# Mutating a minibinder against a ricin B lectin domain

The target was a ricin B lectin domain-containing protein from Polyporaceae.

Target sequence: MKTFFAVLATALTAASYVEAAIPNNTPLHINSHLDSGLALTLANNVPTAFLLVDSPGSSTPSDLSLFNLTAGEQYGQIFHDDLCITANGVTPGNALVVDTCSDDPAQLWWMAESRLTIQNADNNCITLCDEALRAVVLLEACNITIADRQEWKTFVAITRPDL

Starting binder: MTIEEKIEEVEERLENAKGNYELLKQIYKEFKKDEGKSESMKYYVKKAMKLMLKLMKEYQRELKVLRKELKEEEEEEEE

The two are predicted to dock like this:
């Protein structure tokens, strides 16, 4: 009877581990914790494009909401094709942009499983400006009082036809 | 990277920033029609438009410097 409870606890731990694990080099949707219908999205597929949120699969082209991580839960790049999310040239409170992936440390982000935040070395977080379709995504100081706008959930993209 | 290659890269960035500005104008018009949370959305879209204008000015200044450097390099090579 007591071993039955241990098995149940193990199952819950396994489920949490799978949901919290953020794989590297795997196409992901990165959705607002406030509203899973709001996915991190490139406004364009070019250097200097800004980030917004949009509905997954409703963007044109819909692949602009797909991102890969170079390091998963380590300091690493968040990228689409050869474009990396960067804080370079971005004052906090302004729209985040992408740029050609490089060794620039401003392209490094920590995604912490336990916090769901995406933050850089300067303690600035990827932040949703408002809970609405096509809302701009900002660089902003990481702040527990606005944590809901700074928390993101990742999902492996299920539309990979060659897999 | 050569000075000429840097110029080409900055010219591309300038054109991209112009395109982003036009897209943000389009988004701003969409939010203007929506009465819901349009005030905060308009604020952040206008801030993003200002960022794109700032980037365009910075790229234009950078191009001016790079073109001057290219001209000086060419003059030194002819000497």
């Amino acid at each position: 009877m007591k071993t039955f409870f241990a098995v149940l606890a193990t199952a819950l731990t396994a489920a949490s581990y799978v949901e919290a694990a953020i794989p590297n080099n795997t196409p992901l949707h990165i959705n607002s914790h406030l509203d899973s219908g709001l996915a991190l999205t490139l406004a364009n597929n070019v250097p200097t494009a800004f980030l917004l949120v949009d509905s997954p699969g409703s963007s044109t082209p819909s692949d602009l909401s797909l991102f890969n991580l170079t390091a998963g839960e380590q300091y690493g790049q968040i990228f689409h094709d050869d474009l990396c999310i960067t804080a370079n040239g971005v004052t906090p409170g302004n729209a985040l942009v992408v740029d050609t992936c490089s060794d620039d440390p401003a392209q490094l982000w920590w995604m912490a499983e336990s916090r769901l935040t995406i933050q850089n070395a300067d303690n600035n977080c990827i932040t949703l400006c408002d809970e609405a379709l096509r809302a701009v995504v900002l660089l902003e100081a990481c702040n527990i009082t606005i944590a809901d706008r700074q928390e993101w959930k990742t999902f492996v993209a299920i539309t990979r036809p060659d897999l | 990277m050569t000075i000429e290659e840097k110029i080409e890269e900055v010219e591309e960035r300038l054109e991209n920033a112009k395109g982003n500005y036009e897209l943000l104008k389009q988004i701003y018009k969409e939010f203007k029609k929506d009465e819901g949370k349009s005030e905060s959305m308009k604020y952040y879209v206008k801030k993003a438009m200002k960022l794109m204008l700032k980037l365009m000015k910075e790229y234009q200044r950078e191009l001016k410097v790079l073109r001057k450097e290219l001209k000086e390099e060419e003059e030194e090579e002819e000497e």

All structures and binding outcomes here came from computed models of the interface, not from measurement.

## 1. Positions 16 and 44

The starting binder served as the first template and received two mutations: N to S at position 16 and Y to W at position 44. N16 had touched target V46 and hydrogen-bonded to the P47 backbone, while Y44 had rested against target C129 and L138. Predicted binding was greatly reduced, and the template stayed. The variant had no reliable pose; serine may have been too short, or tryptophan too bulky.

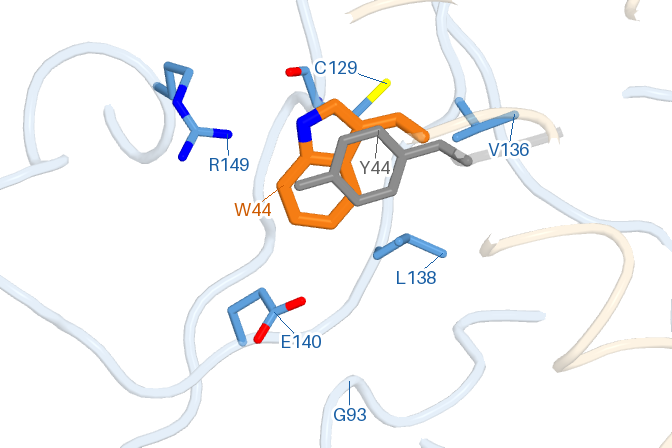
Y to W at position 44 near target C129 and L138, with the old side chain gray, the new one orange and target residues blue. The close-ups each come from a single predicted structure, whose polar contacts are dashed; a bond that most other predictions lack is treated as absent in the text.

## 2. Positions 13 and 24

This variant combined R to M at position 13 with L to N at position 24. R13 had touched target T48 and formed a salt bridge with D99; L24 had lain against target F50. It came out far behind in the prediction and was dropped. Its placement was uncertain, but methionine cannot form a salt bridge and asparagine offers little nonpolar surface, so either could have been responsible.

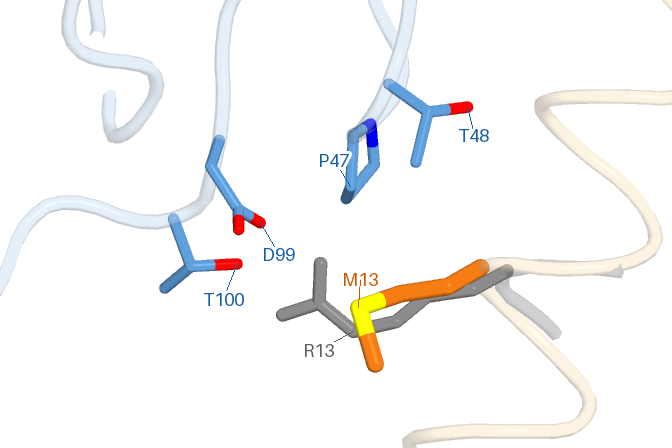
R to M at position 13, overlaid on the template's pose near target T48 and D99.

## 3. Positions 24 and 40

The mutations were L to K at position 24, a contact of target F50, and S to G at position 40, a hydrogen-bond partner of target D130. Together they were expected to reduce affinity sharply, and neither was kept. No dependable complex emerged. Lysine may have brought charge into a nonpolar contact, and glycine may have loosened the second helix.

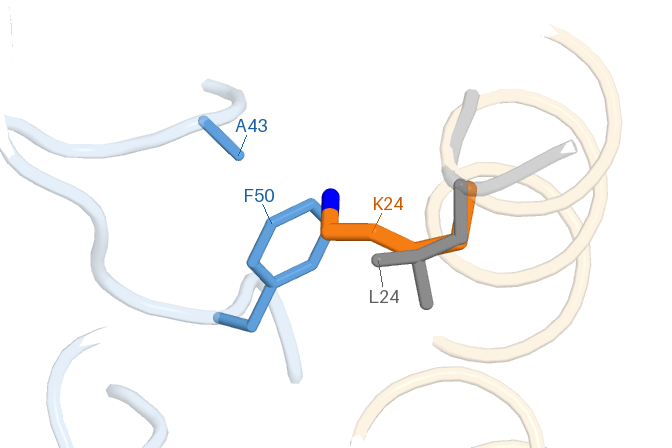
L to K at position 24, overlaid on the template's pose near target A43 and F50.

## 4. Position 27

A single mutation, I to R at position 27, replaced a side chain that had touched target F50 and R134. It was predicted to be very harmful and was discarded. The new contacts could not be assigned, but arginine plausibly gave up hydrophobic packing while placing a positive charge beside another.

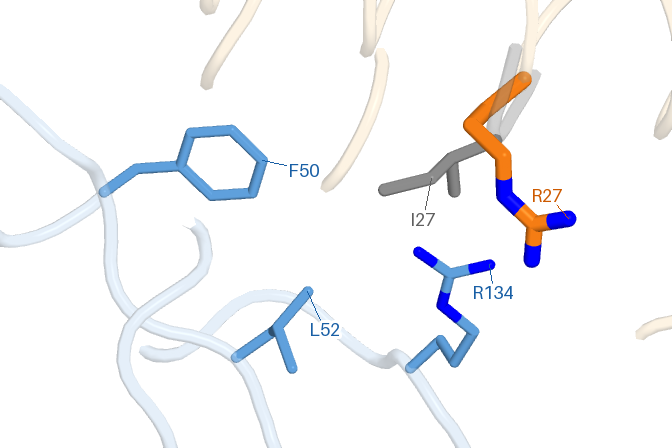
I to R at position 27, overlaid on the template's pose near target F50 and R134.

## 5. Positions 23 and 47

Next came L to E at position 23 and K to L at position 47. L23 had contacted target A43 and F50, and K47 had hydrogen-bonded to the backbone of target G93. Predicted binding was reduced, so the template stood. With no trustworthy pose, a partly buried glutamate and a lost hydrogen bond both remained possible causes.

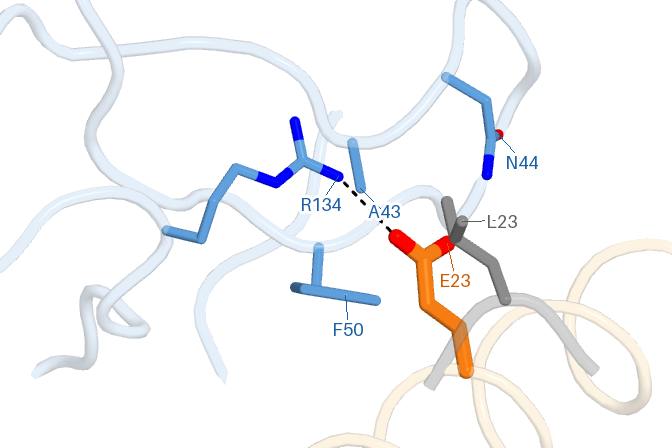
L to E at position 23 near target A43 and F50.

## 6. Positions 16 and 23

N to I at position 16 was paired with L to R at position 23. The asparagine had engaged target V46 and P47, and the leucine target A43 and F50. The pair fell far behind in the prediction and was set aside. Its binding geometry was unresolved. Isoleucine's side chain cannot hydrogen-bond, and arginine may have suited the nonpolar patch poorly.

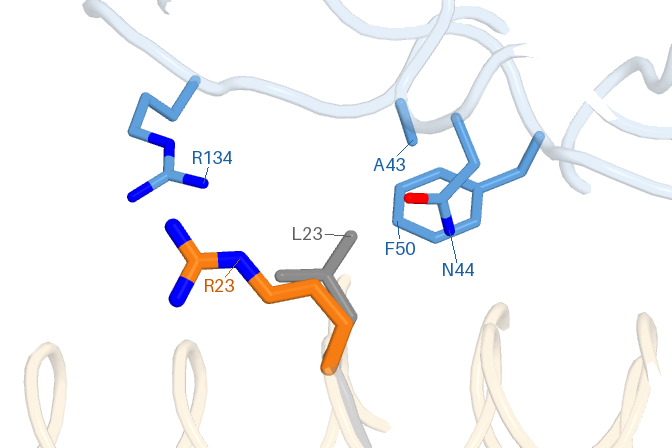
L to R at position 23, overlaid on the template's pose near target A43, F50 and R134.

## 7. Positions 23 and 24

This variant carried L to F at positions 23 and 24. Both leucines had touched target F50, and L23 had also reached target A43. Affinity was expected to drop steeply, and the leucines stayed. No convincing pose was found. Since phenylalanine is also hydrophobic, size or shape probably mattered at one or both positions.

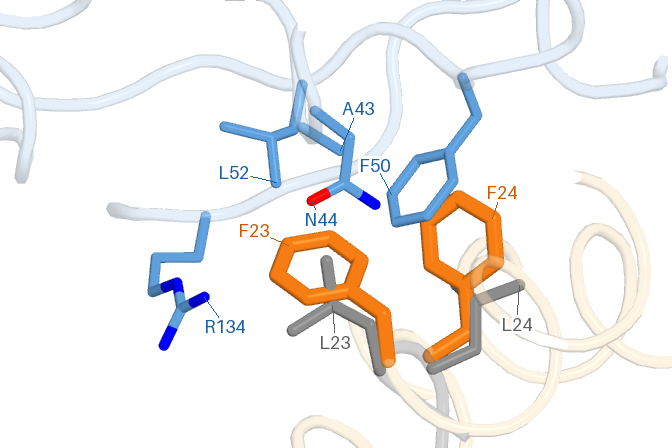
L to F at positions 23 and 24, overlaid on the template's pose near target A43 and F50.

## 8. Positions 13 and 20

R to K at position 13 accompanied N to L at position 20. R13 had contacted target T48 and D99, while N20 had hydrogen-bonded to target N44 and T48 and touched F50. The combination was predicted to be highly harmful and was rejected. The model could not place it reliably. Leucine could not supply those hydrogen bonds, though lysine's shorter reach may also have mattered.

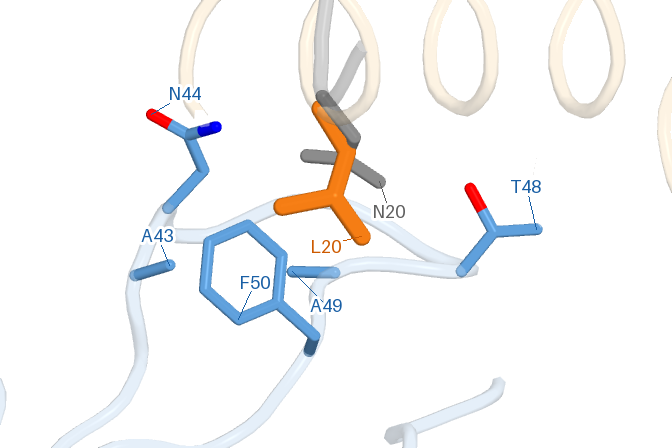
N to L at position 20, overlaid on the template's pose near target N44, T48 and F50.

## 9. Position 52

M to Q at position 52 changed a residue that had only grazed target T48, F50 and V97. The variant came out ahead in the prediction and became the template. Q52 grazed the same residues, while binder N20 lost its hydrogen bond to target N44 and binder I27 its contact with target R134. These contacts did not explain the gain.

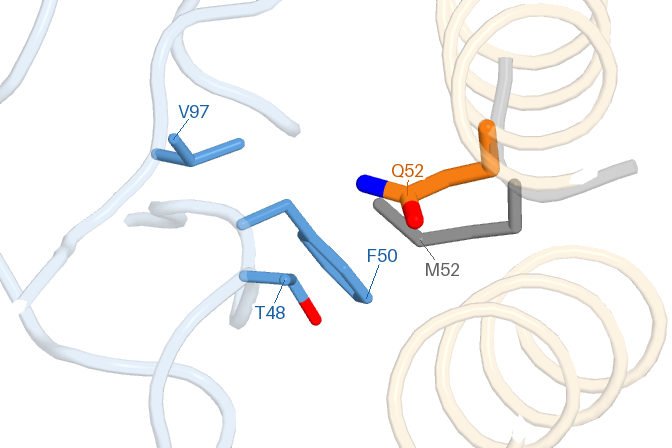
M to Q at position 52 near target T48, F50 and V97.

## 10. Positions 20 and 65

The mutations were N to Q at position 20 and V to E at position 65. In the template, N20 had hydrogen-bonded to target T48 and touched F50; V65 had made no lasting target contact. Predicted binding was improved, and both were carried forward.

Q20 hydrogen-bonded to target N44 and the F50 backbone and lay against A49 and F50. Binder A17 gained a backbone hydrogen bond to target T48, while binder K47 lost contact with target G93. Glutamine's extra carbon probably let the amide reach new partners. E65 made no steady contact, although its contribution was not tested separately.

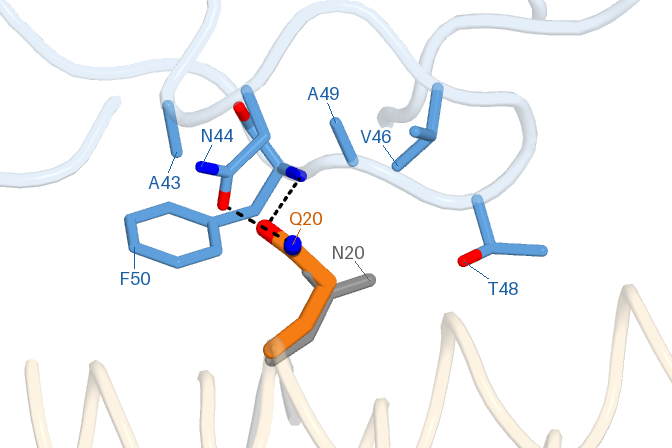
N to Q at position 20 near target N44, A49 and F50.

## 11. Position 52

Q to D at position 52 replaced a glutamine that by now hydrogen-bonded to the backbone of target T48. Predicted binding fell sharply, so Q52 remained. No reliable pose was available, but aspartate is shorter and cannot donate a side-chain hydrogen bond. Its charge may also have been costly where neutral methionine and glutamine had been accepted.

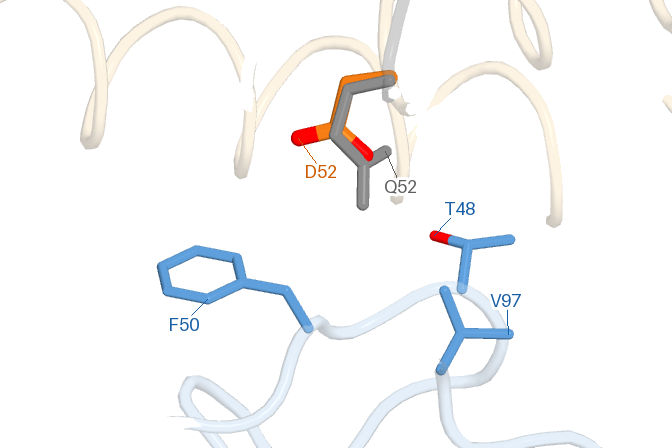
Q to D at position 52, overlaid on the template's pose near target T48, F50 and V97.

## 12. Positions 16 and 55

N to I at position 16 was combined with L to A at position 55. N16 had contacted target V46 and the P47 backbone, whereas L55 had brushed target N88, V90 and T91. The variant was expected to reduce affinity greatly and was not kept. Its contacts were uncertain. Every variant lacking N16 had fared badly, suggesting that its hydrogen bond mattered, but each had carried a second mutation.

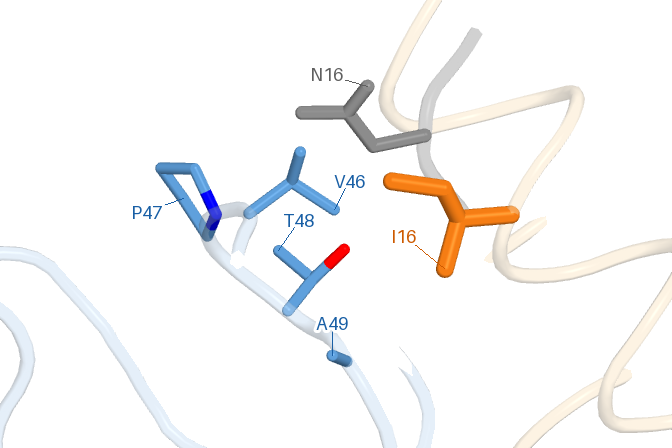
N to I at position 16 near target V46 and P47.

## 13. Positions 17 and 41

This variant had A to S at position 17 and M to A at position 41. The A17 backbone had hydrogen-bonded to target T48, and M41 had touched target D130, A132 and A135. The pair was predicted to be helpful and entered the template.

S17 kept the backbone bond, and A41 touched only target D130. Binder R13 gained a hydrogen bond to target T100, and binder Q20 gained packing against target N44. A smaller residue at 41 may have let the helices settle differently, but neither mutation could be credited alone.

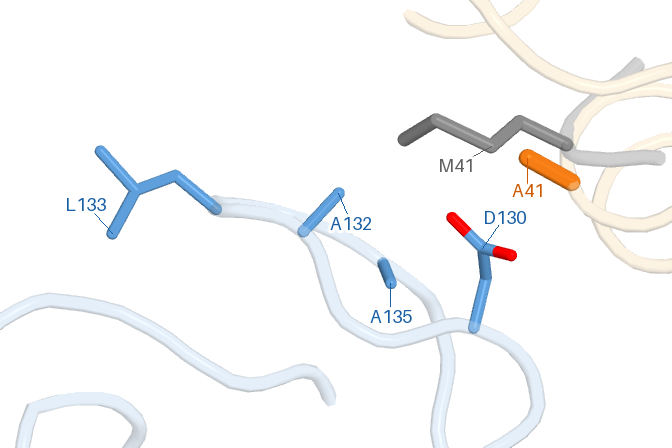
M to A at position 41 near target D130, A132 and A135.

## 14. Position 44

Y to L at position 44 replaced a ring that had leaned on target C129. Predicted binding was essentially unchanged, and the template kept tyrosine. L44 reached target C129, V136 and L138. Elsewhere, binder F31, S40 and K47 gained contacts with target R134, D130 and G93, respectively. However, K47 lost a salt bridge to target E140, and binder L51 lost contact with target N94. Gains and losses may have cancelled.

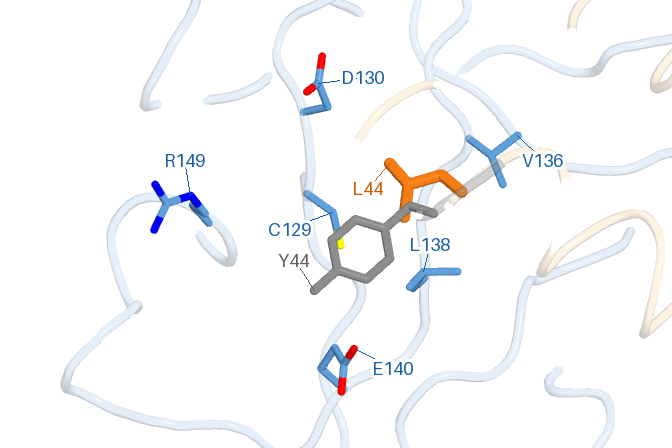
Y to L at position 44 near target C129, V136 and L138.

## 15. Positions 49 and 62

M to Q at position 49 and E to F at position 62 changed two residues without persistent target contacts. They were predicted to be harmless but offered no clear gain, and were not adopted. Q49 still lacked a partner and F62 only skimmed target V90, so both probably lay too far out to matter.

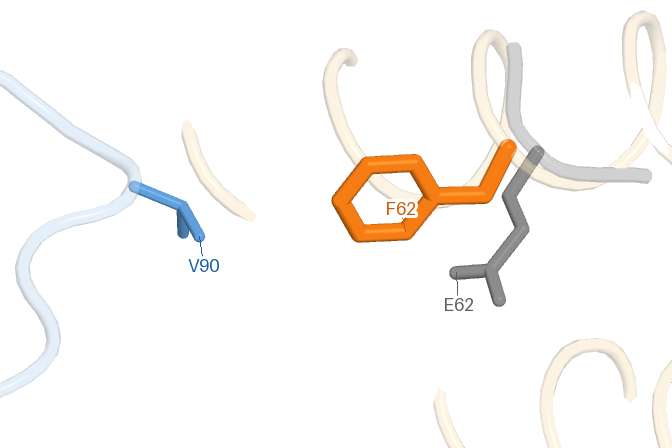
E to F at position 62 near target V90.

## 16. Position 40

S to R at position 40 replaced a serine in faint contact with target C129 and D130. The variant came out about level in the prediction, leaving the template as it was. R40 hydrogen-bonded to the target's C129 backbone and formed a salt bridge with D130, but also approached target R149. Repulsion between the arginines may have offset the new bonds.

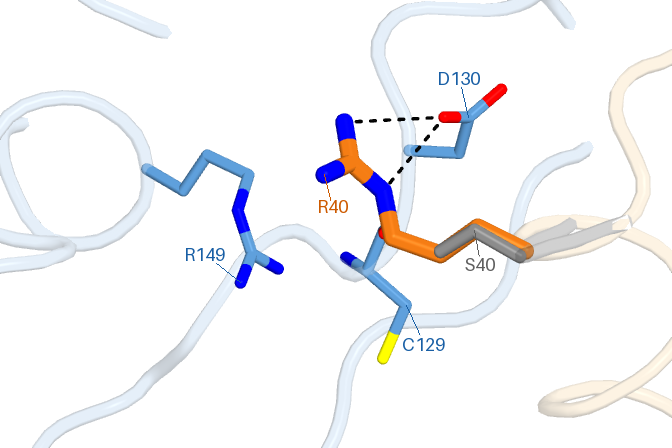
S to R at position 40 near target C129, D130 and R149.

## What the predictions favored

Variant 13 was the best overall, with predicted binding far better than at the start. It carried S17, Q20, A41, Q52 and E65.

Final binder: MTIEEKIEEVEERLENSKGQYELLKQIYKEFKKDEGKSESAKYYVKKAMKLQLKLMKEYQRELKELRKELKEEEEEEEE

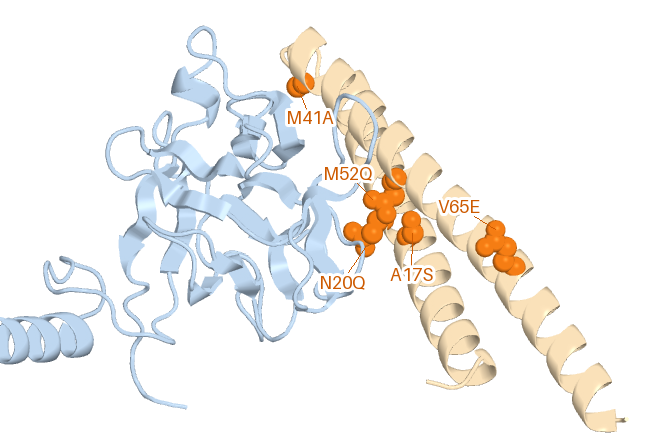
The final complex, with the target pale blue, the binder pale orange and side chains that differ from the start as orange spheres.

On the binder's first helix, the predictions favored aliphatic side chains at 23, 24 and 27 around target F50, flanked by polar contacts. Binder R13 paired with target D99, N16 with the target's P47 backbone, and Q20 with target N44 and the F50 backbone. Binder E30, never varied, formed a salt bridge with target R134.

On the second helix, they favored neutral glutamine at 52 beside target T48, and a small alanine at 41, tested only together with serine at 17. Position 44 accepted tyrosine or leucine, and position 40 serine or arginine. Binder K47 paired with target E140, while binder A48, L51, L55 and Y59 supplied packing.

The predictions most clearly disfavored arginine at 27 and aspartate at 52. Paired mutations also argued, less directly, against charged, polar or aromatic residues at 23 and 24, leucine at 20, and replacing R13 or N16.